The target is anaerobic ribonucleoside-triphosphate reductase-activating protein from Bacillota.

Target sequence: MHLRIAGIVSESVVDGPGVRYVVFGQGCPHACEDCQNPDTWDPKGGYETTTRELFKQIRKAPSCVRGVTLSGGEPFMQAAEMAELARRVHEIGMDVVTYTGYVYEELLIMAAEDPAVQLLLDQTDLLVDGPFKKDLKDIGLRFRGSSNQRLIDMKATRQQSKLVLLPEIK

Starting nanobody, numbered sequentially along the chain: QVQLVESGGGLVQAGGSLRLSCAASGITFSKYSMAWYRQDPGKQRALVARIFTNGGTYYDDSVKGRFTISRDNAKNTVHLQMNSLKPEDTAVYYCNAFNYKRFENYWGQGTQVTVSS

In silico complex, binder last:
């Protein structure tokens, strides 16, 4: 599947648990003040690639890479493509972290109309939800930029049919 | 040309009510999620409420149970019924129209809401 990305980071320790291969999607509607990735807002920016090409690079990642993080602009703008990549990532035993400027409850409403949103939710192991808020910025937070954002254990949330946060991270 | 025009703002005493309206033109209104945001001076706009194209609604926790968002696709309008107003609800309120699939994001000019104690 074809998608637009701003770039990748092959080994990151700040974009989720463990060492991550990070894909920064292109296009973001949120326009958050002091956004860490403002170059990702324009849906016509970045460059085109394919889920096949990205998966080839991920398969070659060093054994220390625990999983893949979907970040950048807004991954749910390309939900079908990101879900396909995440599915391939799971086939090789890696986990998937997804960063979004939406809150989980909004994503549930969107998923009722758009099956691609549901597919990406289903393929996400850890969801970091919520817009970055400058006035709630806290550099001491692990894997979050501001205190309004949540670390959602998507496996437990699906199993229990209610929101379950990751208990050992703030 | 897309236009979103807010009305219904003003001065109200704490505990009172206001109804905001936003008239949209230049879009296929039924294809857009509609929202109300509010902004204090020197701060970023914050989501108050959203109504999706399927009629689903989301509310910020600070307004849940007090505010109600609704839409009328026949009249191309979105409304925010604000009850039990508090001084902290004082802000400029902006109408927003958004279609994430098309990356189309439009804003109104804003309407002032002032809640006095």

Nothing here is measured: the structures are computed, and each effect on binding reflects how a structure prediction model judges the interface.

## Design 1: F52R

The starting nanobody is the first working design. F52R replaces a CDR2 phenylalanine that rests against E106, I109 and M110 on a target helix. Computed binding goes down, and F52 stays. The variant cannot be placed reliably, but a flexible, charged side chain probably suits the nonpolar I109 and M110 poorly, even with glutamates nearby.

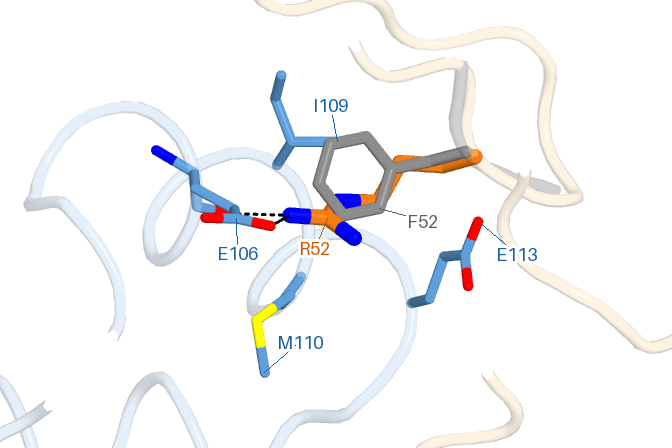
F52R, with the old side chain in gray, the new one in orange, and target residues E106, I109, M110 and E113 in blue. Only one of the repeated predictions is pictured each time, with dashes for its possible hydrogen bonds; some don't hold up in repeat predictions, and the text doesn't count them.

## Design 2: F98P

F98, in the binder's CDR3, lies against the target's loop residue P29. With F98P, predicted affinity falls, and the substitution is dropped. Its contacts are uncertain. Proline restricts the backbone and removes an amide hydrogen, which may distort the base of CDR3.

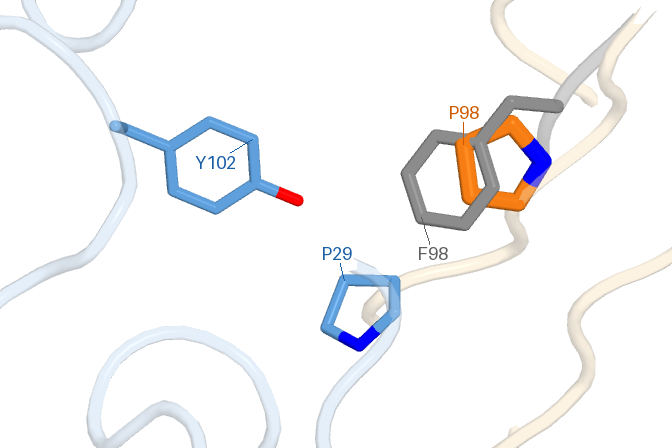
F98P beside target residues P29 and Y102.

## Design 3: F52I

F52I puts a branched aliphatic side chain where the ring meets the target's E106, I109 and M110. It is predicted to diminish binding and is set aside. No dependable complex emerges, though the result suggests that hydrophobicity alone is not enough here.

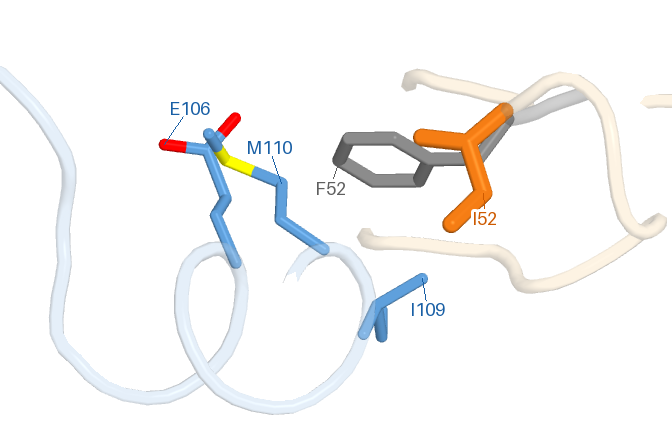
F52I laid onto the working design's pose, with target residues E106, I109 and M110.

## Design 4: F52L

F52L exchanges the same ring, on the same helix patch, for leucine, which branches farther from the backbone. Predicted affinity falls, so phenylalanine remains. Leucine's position is unresolved, but both aliphatic residues may lack the broad, flat face needed to cover the patch.

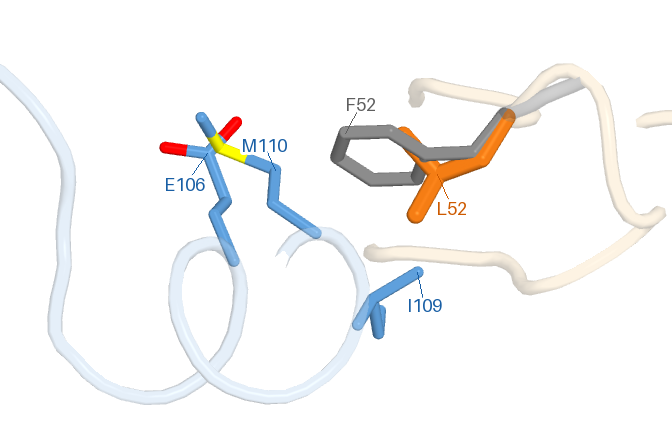
F52L superimposed on the working design's pose, near target residues E106, I109 and M110.

## Design 5: G56M

G56M adds a long side chain to a CDR2 glycine that only grazes the target's I109. Computed binding goes down, and glycine is retained. The model settles on no clear arrangement. There may be little room here, or the CDR2 turn may need glycine's backbone freedom.

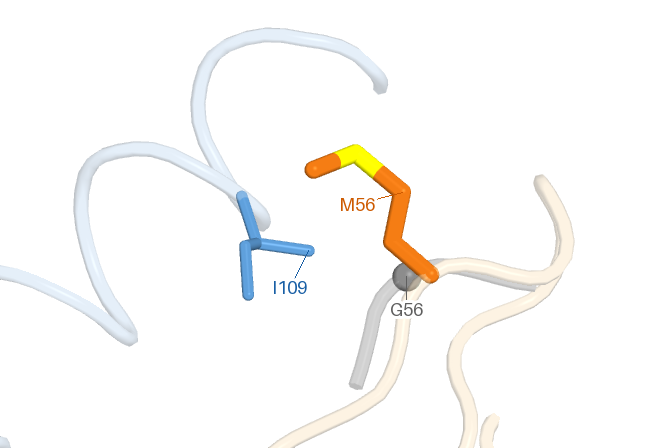
G56M next to target residue I109.

## Design 6: R50Q

The binder's R50, in CDR2, forms a salt bridge with the target's E106. R50Q is predicted to diminish binding and is not kept. The new geometry is uncertain, but neutral, shorter glutamine cannot reproduce the charge pair, which is the likely cost.

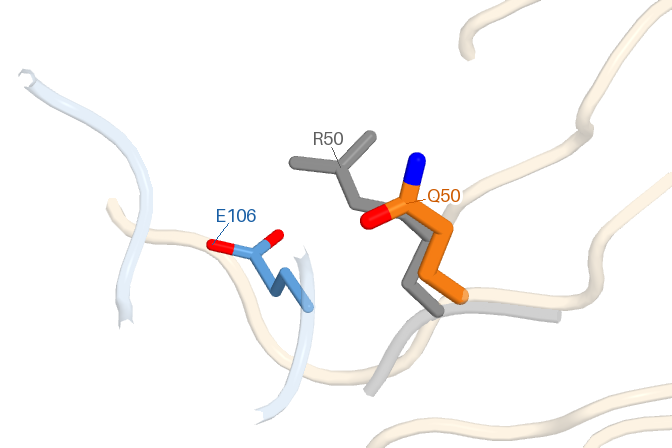
R50Q with target residue E106.

## Design 7: Y100N

Y100N shortens a CDR3 residue that leans on the target's M110 and hydrogen bonds to D114. Predicted affinity rises, and this becomes the working design. N100 hydrogen bonds to the backbone of the target's F76 and sits against M77. A compact amide seems to fit this spot better than a long aromatic side chain, perhaps because it can satisfy a backbone polar group.

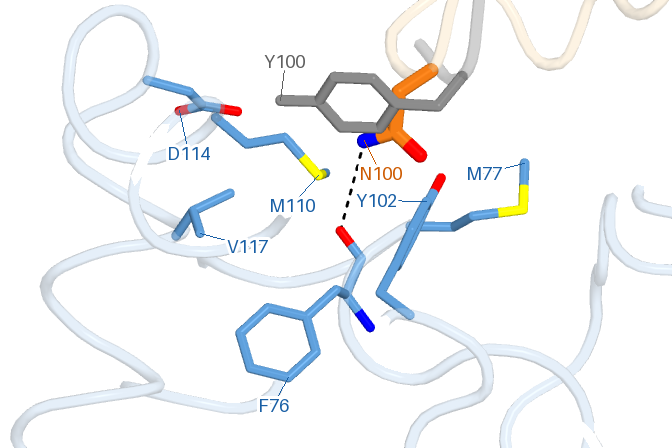
Y100N among target residues F76, M77, Y102, M110, D114 and V117.

## Design 8: F52Y

F52Y adds a hydroxyl to the ring that covers the target's E106, I109 and M110. Computed binding goes down sharply, and the working design is unchanged. There is no trustworthy structure to inspect. The hydroxyl may crowd the helix or become buried without a partner, so an aromatic ring alone appears insufficient.

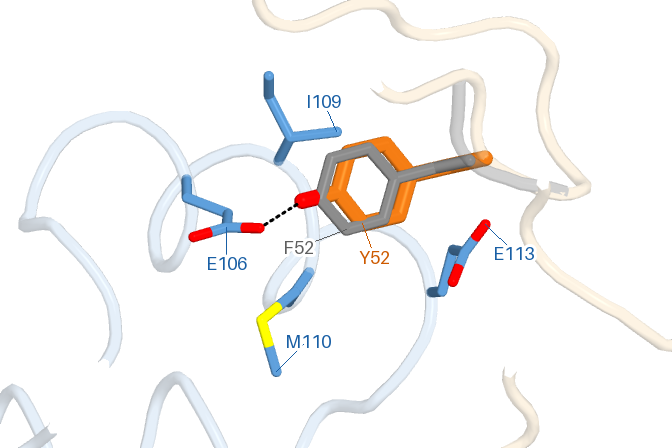
F52Y facing target residues E106, I109, M110 and E113.

## Design 9: Y58K

Y58 in CDR2 lies across the target's V103, E105 and E106, and Y58K swaps its ring for a positively charged chain. Predicted affinity falls steeply, so tyrosine stays. Lysine's contacts cannot be assigned. Any attraction to the glutamates probably fails to replace the ring's packing.

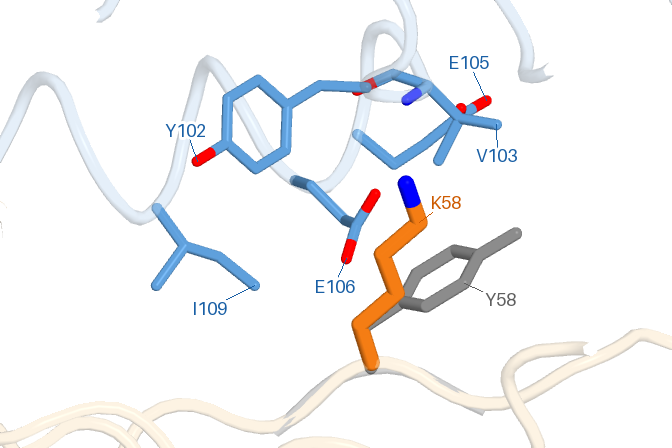
Y58K laid onto the working design's pose, with target residues Y102, V103, E105, E106 and I109.

## Design 10: F103G

F103G removes a CDR3 ring that, in the working design, presses against the target's P43 and M77. Computed binding goes up substantially, and the substitution is carried forward with Y100N. G103 makes only glancing contact with the target's P29, P43 and M77, so its contacts do not explain the gain. Less bulk or a more flexible backbone may let CDR3 settle better.

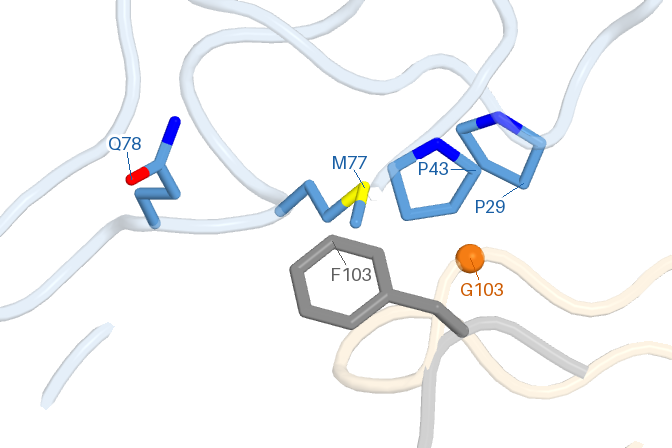
F103G near target residues P29, P43, M77 and Q78.

## Design 11: R102K

The binder's R102, in CDR3, only brushes the target's P43 and M77. R102K leaves predicted affinity about the same, and the working design keeps arginine. Lysine skims the same residues, which suggests that either positive side chain serves at this peripheral position.

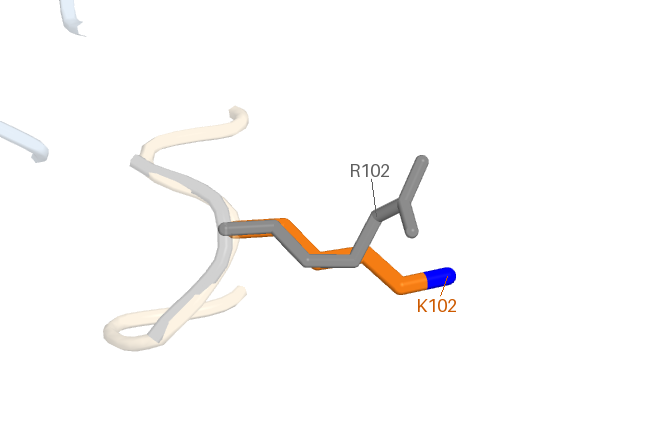
R102K, with no target residue close enough to be drawn.

## Design 12: N100T

N100T alters a residue that now hydrogen bonds to the target's F76 backbone and Y102, while nestling against Y102 and M110. The substitution is predicted to diminish binding greatly, so N100 stays. T100 rests on M77 and makes neither hydrogen bond, and the binder's F98 also loses its contact with the target's Y102. Threonine probably lacks the reach and geometry of the asparagine amide.

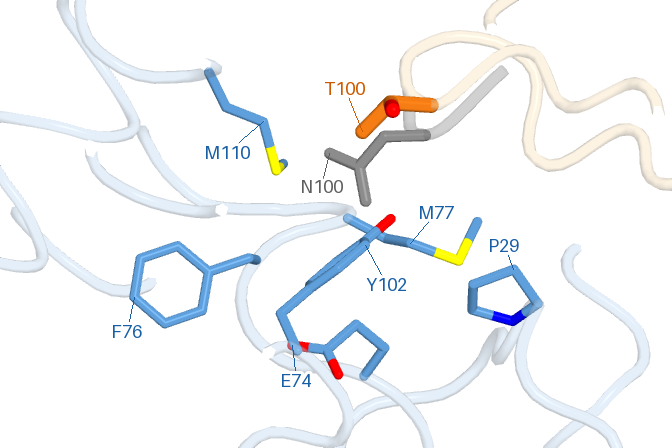
N100T among target residues P29, E74, F76, M77, Y102 and M110.

## Design 13: G56F

G56F places an aromatic ring on the CDR2 glycine that lies just within reach of the target's I109. Predicted affinity falls a long way, and the design is discarded. F56 does pack against I109, and the binder's framework Q44 gains a hydrogen bond to the backbone of the target's F132. However, the binder's N54 loses its hydrogen bond to the I109 backbone. As with methionine, added bulk may disturb the CDR2 turn.

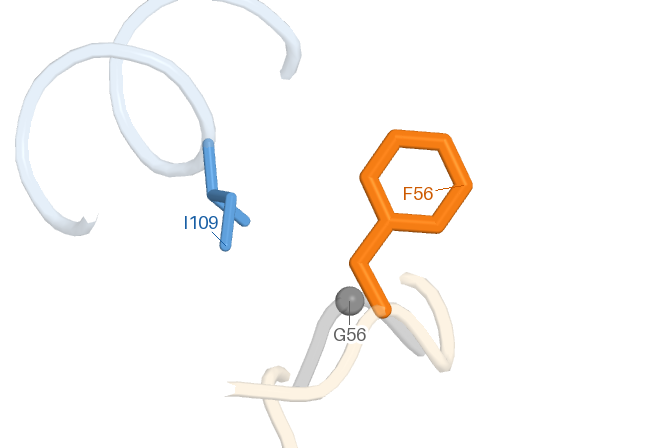
G56F beside target residue I109.

## Design 14: F52R

F52R returns, now alongside Y100N and F103G, with F52 still seated on the target's E106, I109 and M110. Computed binding goes down markedly, and F52 is kept. Again the variant has no reliable placement. The CDR3 changes apparently do not relieve the need for phenylalanine on this helix.

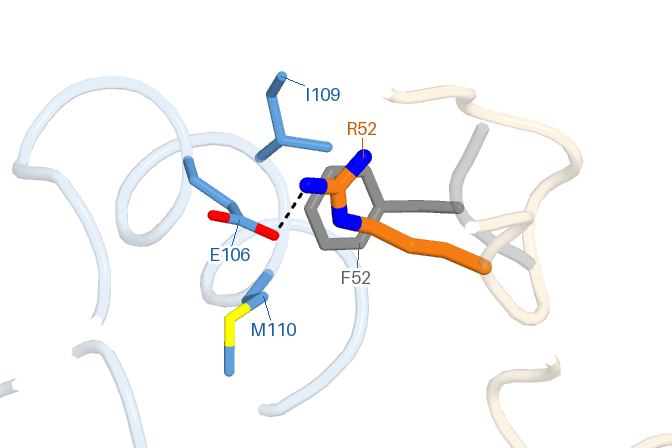
F52R with target residues E106, I109 and M110.

## Design 15: F98V

F98V trims a CDR3 residue that now contacts both P29 and Y102 of the target. It is predicted to boost binding and joins the working design. V98 keeps the P29 contact and gives up Y102, so contacts alone do not account for the gain. Unlike proline, valine favors an extended strand and keeps its amide hydrogen, so it may support the base of CDR3 with less bulk than phenylalanine.

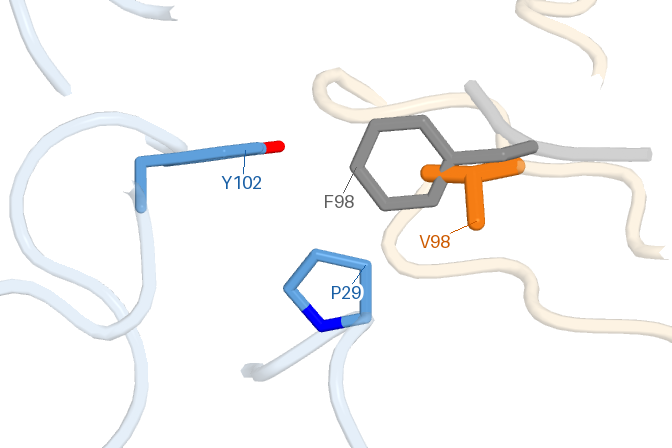
F98V beside target residues P29 and Y102.

## The best design

The best design carries F98V, Y100N and F103G. Its predicted binding is far better than that of the starting nanobody, and its interface is modelled with confidence.

Final sequence: QVQLVESGGGLVQAGGSLRLSCAASGITFSKYSMAWYRQDPGKQRALVARIFTNGGTYYDDSVKGRFTISRDNAKNTVHLQMNSLKPEDTAVYYCNAVNNKRGENYWGQGTQVTVSS

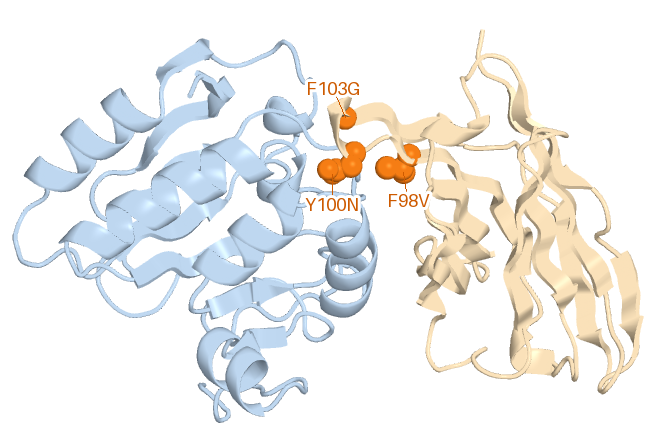
The whole final complex, with the target in pale blue, the binder in pale orange, and side chains that differ from the start as orange spheres.

## What the target wants

The predictions favor a CDR2 fitted closely to the target helix spanning E105 to E113. That means phenylalanine at binder position 52 over I109 and M110, arginine at 50 paired with E106, tyrosine at 58 across V103, E105 and E106, and glycine at 56. In CDR3 they favor smaller residues: valine at 98 against the target's P29, asparagine at 100 bonding to the target's F76 backbone and Y102, and glycine at 103.

Other modelled contacts are untested by substitution. The binder's T53 and N54 hydrogen bond to the target's E113, and N54 also bonds to the I109 backbone. Its K101 forms a salt bridge with D114, its N105 bonds to the P29 backbone, and its framework Q44 engages the target's E33, K134 and D135.

The predictions disfavor arginine, isoleucine, leucine or even tyrosine at binder position 52, bulky residues at 56, glutamine at 50, lysine at 58, proline at 98 and threonine at 100. Overall, they favor preserving CDR2's ring packing over trading it for positive charge, and reducing bulk in CDR3 while keeping the hydrogen bonds of N100.